Engineer: The target is a bacterial group II intron maturase-specific domain-containing protein: MREKIRDLHIRRQTQLSLNDIARLINPLLRGWISYYGRYAPTGLQPILRYVNQTVLAWARRKFKRFGRGKARASRFLQRIVKQRTDLFVHWQLGLIGTFA

The starting nanobody, numbered sequentially, is: EVQLVESGGGLVQPGGSLTLSCAASGSNFIILYMAWYRQAPGKKRELVAGIDIHRSPDYMDSVKGRFTISRDNAKNSVYLQMNSLRAEDTAVYYCAAKGMTRGPGPNPYAYWGQGTLVTVSS

Folding the sequences together gives this model.
């Protein structure tokens, strides 16, 4: 599972917008939510966490104003979750998790 | 907590039809998969039909073309339309739901209903 997200090289795609990132990830998320929801919902927790971690790493690399650490990028993404809850499939379903 | 309440079971003649219903109640959850299982006396519980959050159904082979599963996400309900019923369909039918709690710490869950009896007999 994580290999498919890693193979998209999201963290390096700083030319893409967050909408573009979601467009790449959401098809994988829809399939995983369907599969693991049926067979093993416990498998979703680490996948959803990894997606959030990947998006956080992308944001830190794209926006130099966030500086060192994760705090500013995390606050940015938490704000986007509230403003654009429909952006990622797991956010829309209320399965948001954390950015850490 | 999620609670599941089945209804619609009963006695029907071979070739007849029944509709089973299952309503999920509770708060702060999302149902990712709902399914009907059945268990006849002396047999293992078996998956009859299931349906994911995108309304994509799956069926066991012996009920394909006869049974139709559907879900109403707004009502957190799943339905099993059973047509062309046969004696071997006689069983207690159980509703099951799998999913996650909502929020910053989503946790998986699985819940079962108490069952509804379907008897197919002359």
């Amino acid at each position: 599972m994580r290999e498919k997200i890693r193979d998209l090289h999201i963290r390096r795609q700083t030319q893409l917008s967050l909408n573009d990132i979601a467009r790449l990830i959401n098809p994988l998320l829809r399939g995983w939510i369907s599969y693991y929801g049926r067979y093993a919902p416990t498998g979703l927790q680490p996948i959803l966490r990894y997606v959030n971690q990947t998006v956080l790493a992308w944001a830190r690399r794209k926006f130099k104003r966030f500086g060192r650490g994760k705090a500013r990028a995390s606050r940015f993404l938490q704000r986007i979750v509230k403003q654009r809850t429909d952006l990622f499939v797991h956010w829309q379903l209320g399965l948001i998790g954390t950015f850490a | 907590e999620v609670q599941l309440v089945e209804s619609g079971g009963g006695l029907v003649q071979p070739g007849g039809s029944l509709t089973l219903s299952c309503a999920a109640s509770g708060s702060n959850f999302i149902i990712l998969y709902m399914a009907w299982y059945r268990q006849a006396p002396g047999k293992k519980r078996e998956l009859v039909a299931g349906i994911d959050i995108h309304r994509s159904p799956d069926y066991m082979d012996s009920v394909k073309g006869r049974f139709t599963i559907s879900r109403d996400n707004a009502k957190n309900s799943v339905y099993l339309q059973m047509n062309s019923l046969r004696a071997e369909d006689t069983a207690v039918y159980y509703c099951a739901a799998k999913g996650m709690t909502r929020g910053p710490g989503p946790n998986p869950y699985a819940y079962w209903g108490q069952g509804t009896l379907v008897t197919v007999s002359s």

Analyst: All structures and binding effects here are model predictions, and experiments might show otherwise.

Engineer: Take nanobody swaps D52N, N107G, P108L and Y109H. D52 and N107 hydrogen-bond to target S34 and Q45 respectively, P108 rests on target P41, T42 and Q45, and Y109 grazes that P41. How does this mutant compare with the start, our baseline?

Analyst: It probably underperforms, so the baseline stays. No reliable binding pose emerges, and any of the disturbed contacts could be responsible.

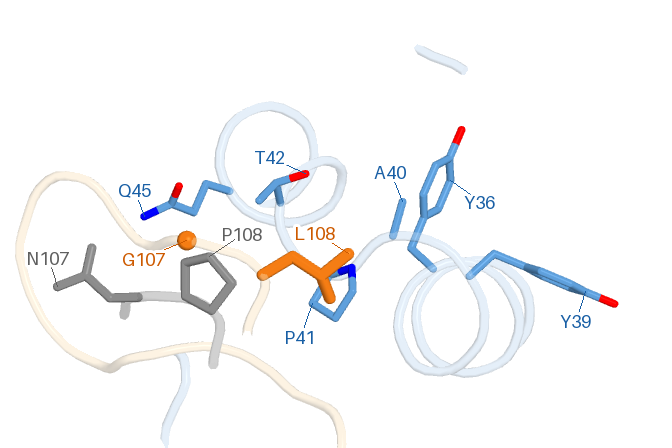
P108L and N107G are overlaid on the baseline pose near target P41, T42 and Q45, with old side chains gray, new ones orange and target residues blue. These views use one predicted model apiece and draw its polar contacts as dashes; a bond that most other predictions lack is treated as absent in the text.

Engineer: M100L and P108V alter CDR3, where M100 touches target P41, L44 and L95 and P108 shares P41. Stronger or weaker?

Analyst: Much weaker, by prediction, with no settled pose. Both replacements are hydrophobic, so this patch may need the particular shape of flexible methionine or proline's ring.

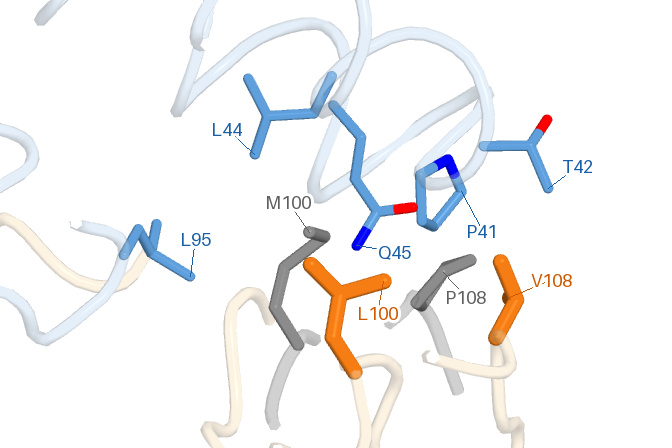
P108V and M100L are shown with target P41, T42, L44, Q45 and L95.

Engineer: Do Y33N, D52F, D58E and P106I improve binding? On the target, Y33 touches G37 and R38, D52 bonds to S34, D58 salt-bridges R38, and P106 touches L95 while its backbone bonds to Q45.

Analyst: No, predicted binding falls sharply, and placement is uncertain. Losing an aromatic ring, a polar contact and proline's stiffness could all contribute.

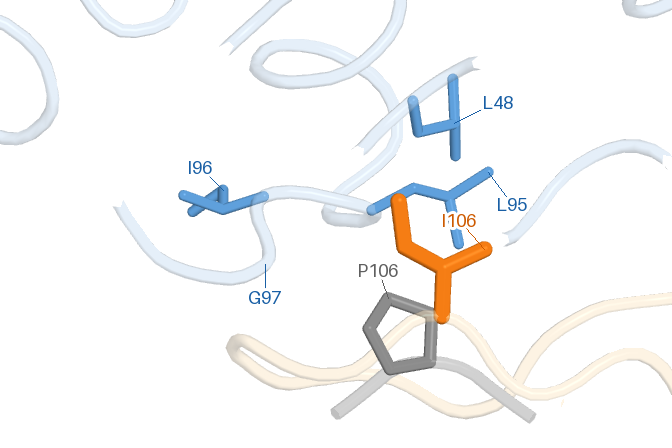
P106I is overlaid on the baseline pose near target L48 and L95.

Engineer: Evaluate I53E with G103S. I53 in CDR2 leans on target L93, and G103 in CDR3 pairs backbone to backbone with target G94 and G97.

Analyst: It is expected to trail the baseline, without a dependable pose. A charge beside leucine may be costly, or serine may disturb the backbone pairing.

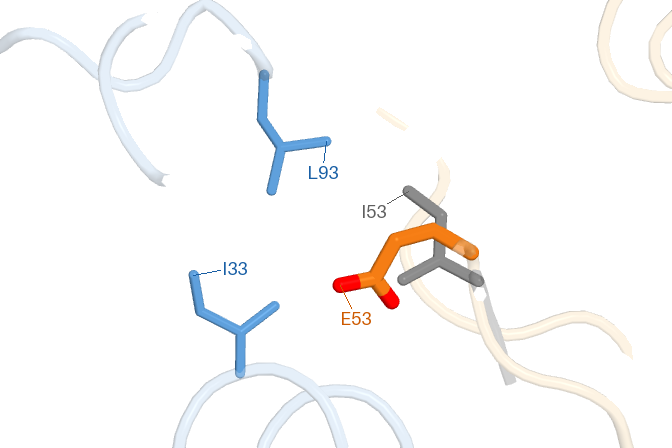
I53E is shown with target I33 and L93.

Engineer: Next are D58Q and G105Y. D58 has the salt bridge to target R38, while G105 makes no lasting contact. Stronger or weaker?

Analyst: Stronger in the prediction, making this the baseline. Q58 only brushes target R38, but Y105 lies against target T98. The backbones of binder S56 and G103 gain hydrogen bonds to target R38 and I96 respectively. These additions plausibly outweigh the lost bridge, though neither swap is isolated.

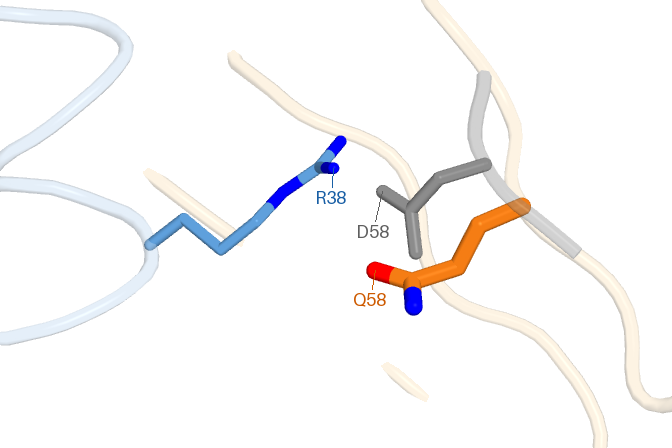
D58Q is shown with target R38.

Engineer: Do Y33W and K98W improve on that? Y33 lies against target R38, while K98 bonds to that arginine's backbone and touches target P41.

Analyst: No, modelled binding declines steeply, leaving no clear pose. Two tryptophans may crowd the helix, and lysine's amine is gone.

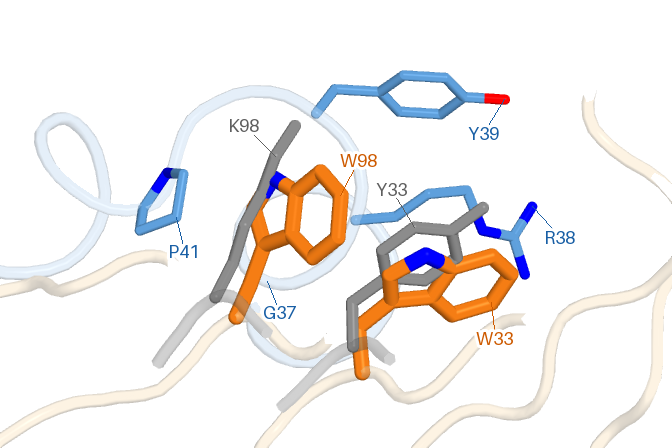
K98W and Y33W are shown with target G37, R38 and P41.

Engineer: How do K98L and P108R fare? Both original residues touch target P41.

Analyst: The mutant probably falls far below the baseline, and its contacts are unresolved. Leucine's side chain cannot replace lysine's hydrogen bond, and a long, charged arginine may fit poorly where proline sits.

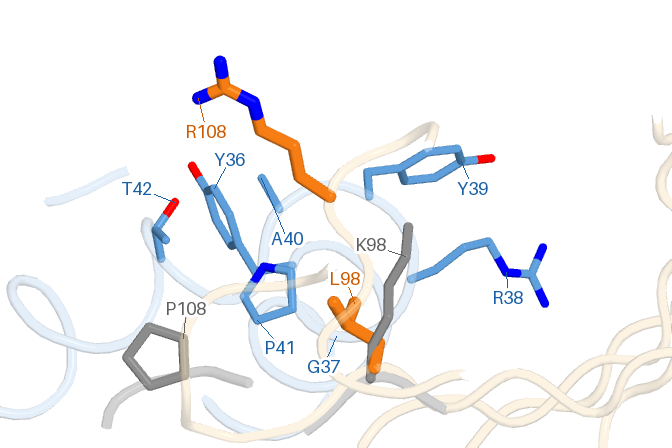
P108R and K98L are overlaid on the baseline pose near target R38, P41 and T42.

Engineer: K98D and P106S change residues that hydrogen-bond to target R38 and Q45. Stronger or weaker?

Analyst: Far weaker, as computed, with no trustworthy pose. Aspartate cannot donate a hydrogen bond to a backbone carbonyl, and serine may loosen CDR3.

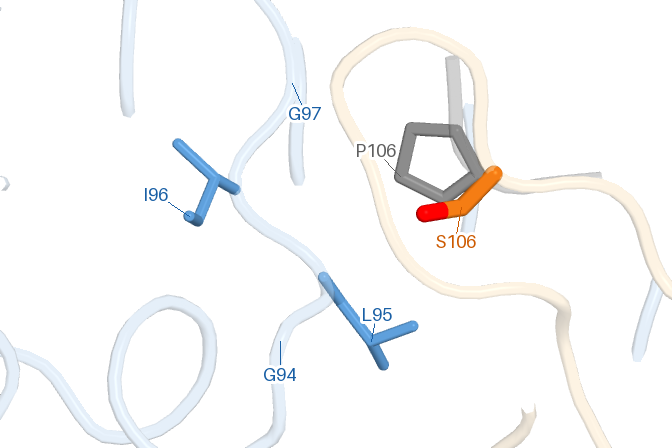
P106S is shown with target G94, L95, I96 and G97.

Engineer: Is binding better with L32F, D52N, S56D and P106G? On the target, L32 touches I33 and G37, D52 bonds to S34 and now salt-bridges R38, S56 bonds to R38 through its backbone, and P106 meets Q45 and L95.

Analyst: No, it is predicted to be much worse, and no pose stands out. Crowding at binder position 32, lost charge at 52 or a floppier CDR3 could each matter.

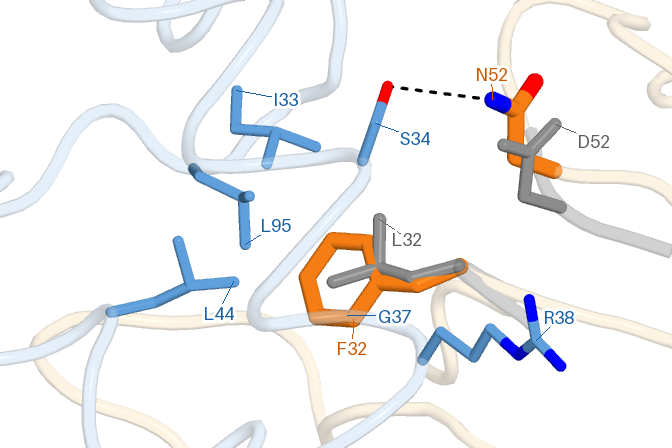
L32F and D52N are shown with target I33, S34, G37 and R38.

Engineer: Assess Y33V, K98F, P106V and N107H. The first two positions engage target R38, and the other two target Q45.

Analyst: This likely underperforms the baseline by a wide margin and cannot be placed reliably. Disturbing both sites together may leave too little to hold the nanobody.

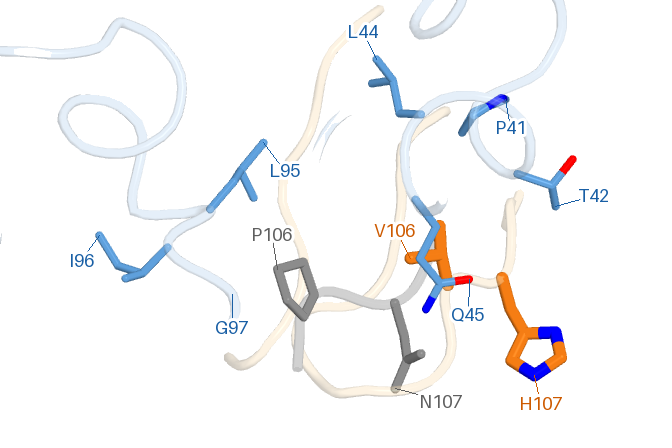
P106V and N107H are overlaid on the baseline pose near target Q45 and L95.

Engineer: Consider I30T and N107E. I30 in CDR1 nestles against target L93 and L95, and N107 bonds to target Q45. Stronger or weaker?

Analyst: Stronger, as modelled, and both swaps enter the baseline. T30 still touches target L93 and now bonds to its backbone, while binder R102 loses its own bond there. E107 only skims target Q45. These trades don't clearly explain the gain, but the N107 bond appears dispensable.

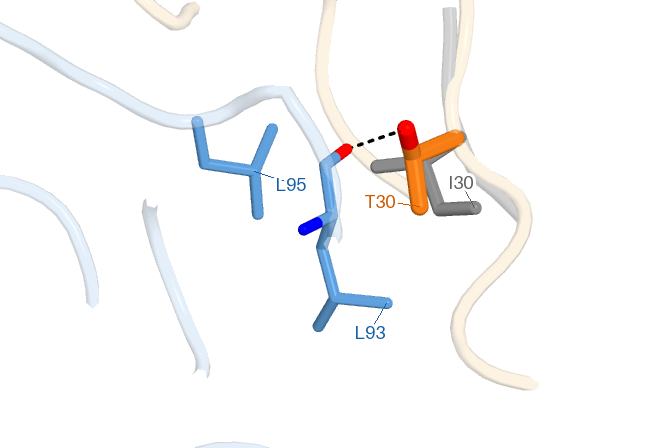
I30T is shown with target L93 and L95.

Engineer: Do H54E, K98Q, M100S and R102S help? On the target, H54 and K98 bond to the backbones of R30 and R38 respectively, M100 covers L44, Q45 and L95, and R102 touches G94.

Analyst: No, expected binding drops greatly, with no convincing pose. Serine may leave the leucines uncovered, and the hydrogen bonds may also suffer.

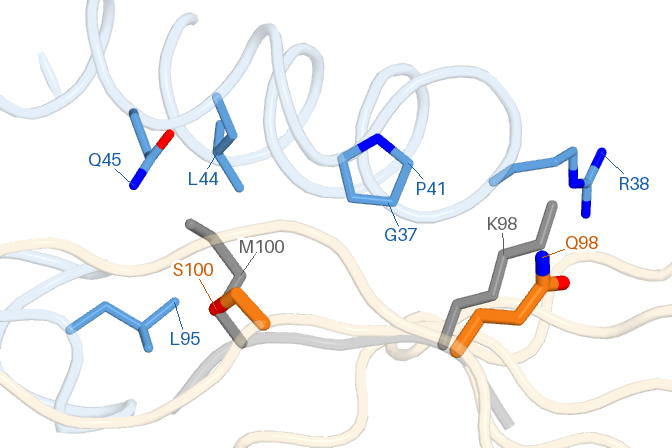
K98Q and M100S are overlaid on the baseline pose near target R38, L44 and L95.

Engineer: How do T30E and G99Y compare? T30 holds target L93, and G99 hardly reaches target P41.

Analyst: They probably do far worse than the baseline, and the geometry is uncertain. Glutamate may suit the leucine patch less than isoleucine or threonine does, and a tyrosine ring may distort CDR3.

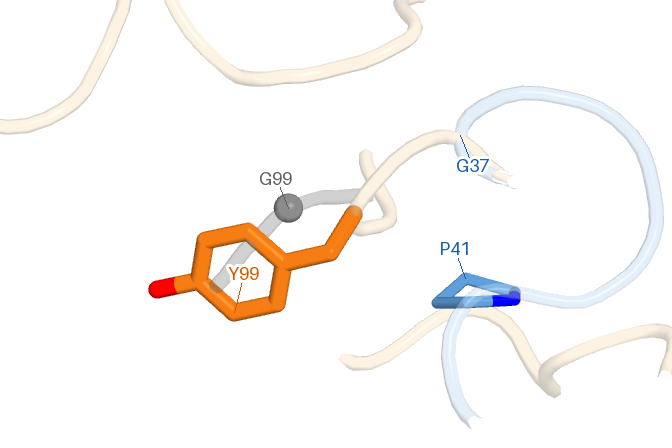
G99Y is overlaid on the baseline pose near target G37 and P41.

Engineer: Now H54F and Y109F. H54 rests on target R30 and bonds to its backbone, while Y109 has no persistent contact. Stronger or weaker?

Analyst: Weaker, by prediction, and in a different pose. F54 meets target P41, L44, Q45 and L48, while F109 remains unengaged. Phenylalanine cannot make histidine's hydrogen bond and may prefer that more hydrophobic surface.

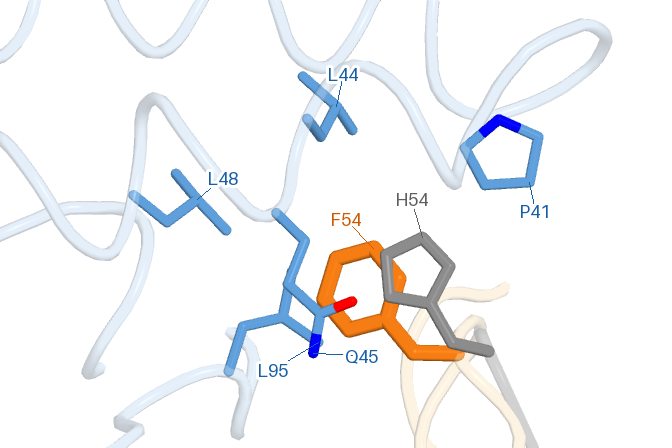
H54F is shown near target P41, L44, Q45 and L48, with the old binder overlaid on the new pose.

Engineer: Does binding improve with T30I, Y33F, Q58D and G99L? On the target, T30 bonds to L93, Y33 touches G37 and R38, Q58 now touches R38 and bonds to Y39, and G99 grazes P41.

Analyst: Yes, predicted binding improves, and this becomes the baseline. I30 again covers target L93 and L95, F33 stays on target R38, and D58 restores the salt bridge. L99 makes no stable contact.

Elsewhere, binder L32 shifts from target I33 to L44, binder I53 picks up that I33, R102 regains its bond to target L93, and S56 loses its bond to target R38. Better hydrophobic fit may contribute, but no single swap can take the credit.

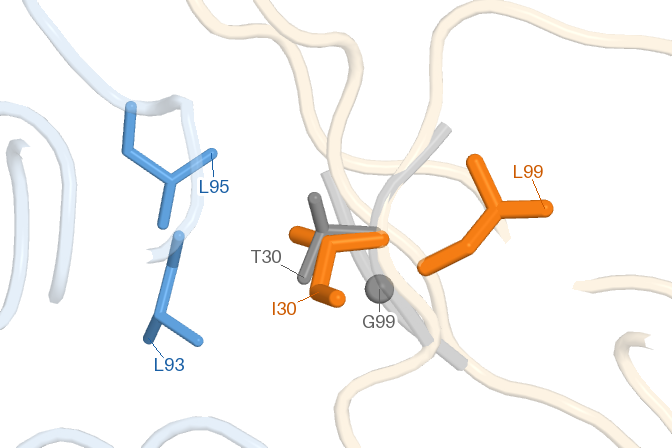
T30I and G99L are shown with target L93 and L95.

Engineer: Evaluate F33Y with P106G. F33 sits against target R38, and P106 contacts target Q45 and L95.

Analyst: It probably lags far behind the baseline, with no firm pose. Earlier baselines tolerate Y33, so I suspect glycine, which removes proline's packing surface and rigidity.

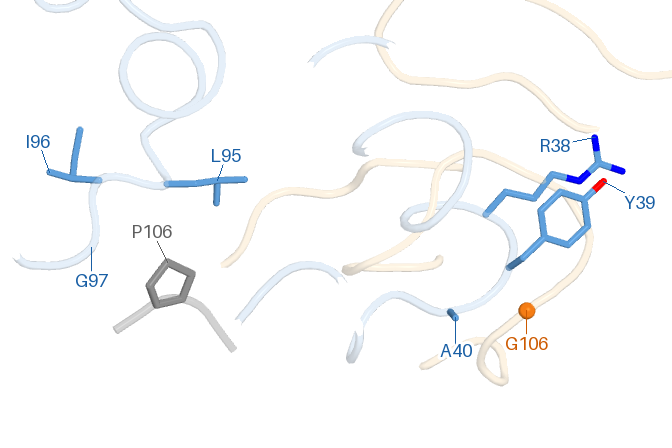
P106G is overlaid on the baseline pose near target L95, I96 and G97.

Engineer: And L32Y with D58G? L32 touches target G37 and L44, and D58 pairs with target R38. Stronger or weaker?

Analyst: Much weaker in the model, with no assured placement. An earlier baseline manages without the D58 bridge, so crowding by tyrosine is plausible, though glycine could also loosen CDR2.

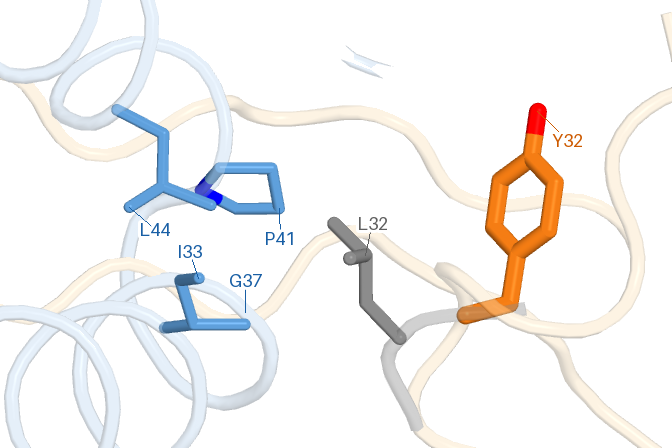
L32Y is overlaid on the baseline pose near target I33, G37 and L44.

Engineer: Which design ranks best overall?

Analyst: The current baseline, predicted to bind far better than the start. Its net swaps are Y33F, G99L, G105Y and N107E: EVQLVESGGGLVQPGGSLTLSCAASGSNFIILFMAWYRQAPGKKRELVAGIDIHRSPDYMDSVKGRFTISRDNAKNSVYLQMNSLRAEDTAVYYCAAKLMTRGPYPEPYAYWGQGTLVTVSS

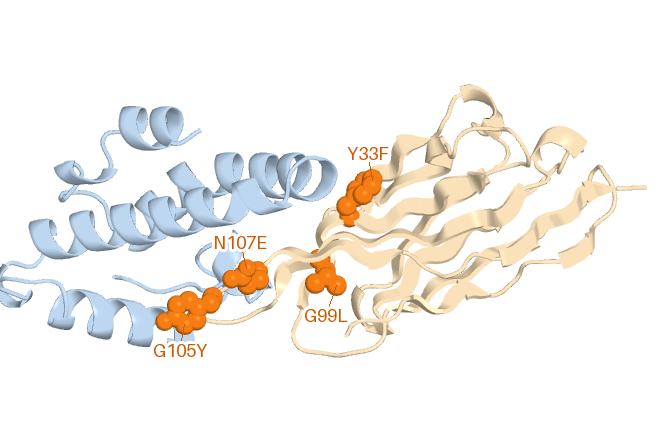
The final complex has the target pale blue and the binder pale orange, with side chains that differ from the start as orange spheres.

Engineer: What does this target want from a binder?

Analyst: The predictions favor surrounding target R38 with phenylalanine or tyrosine at binder position 33, lysine at 98 for its backbone, and aspartate or glutamine at 58. Binder D52 and H54 add hydrogen bonds to target S34 and R30.

They also favor nonpolar I30, L32, I53 and M100 over the target's I33, L44, L93 and L95, with threonine tolerated at 30. In CDR3, they favor prolines at 106 and 108, glycine at 103 against the target's loop backbone, and possibly tyrosine at 105 on target T98.

They argue against replacing binder K98, M100 or either proline, putting aromatics at 32 or phenylalanine at 54, and placing acids at 30 or 53. Every mutant combines swaps, so each of these preferences remains an inference.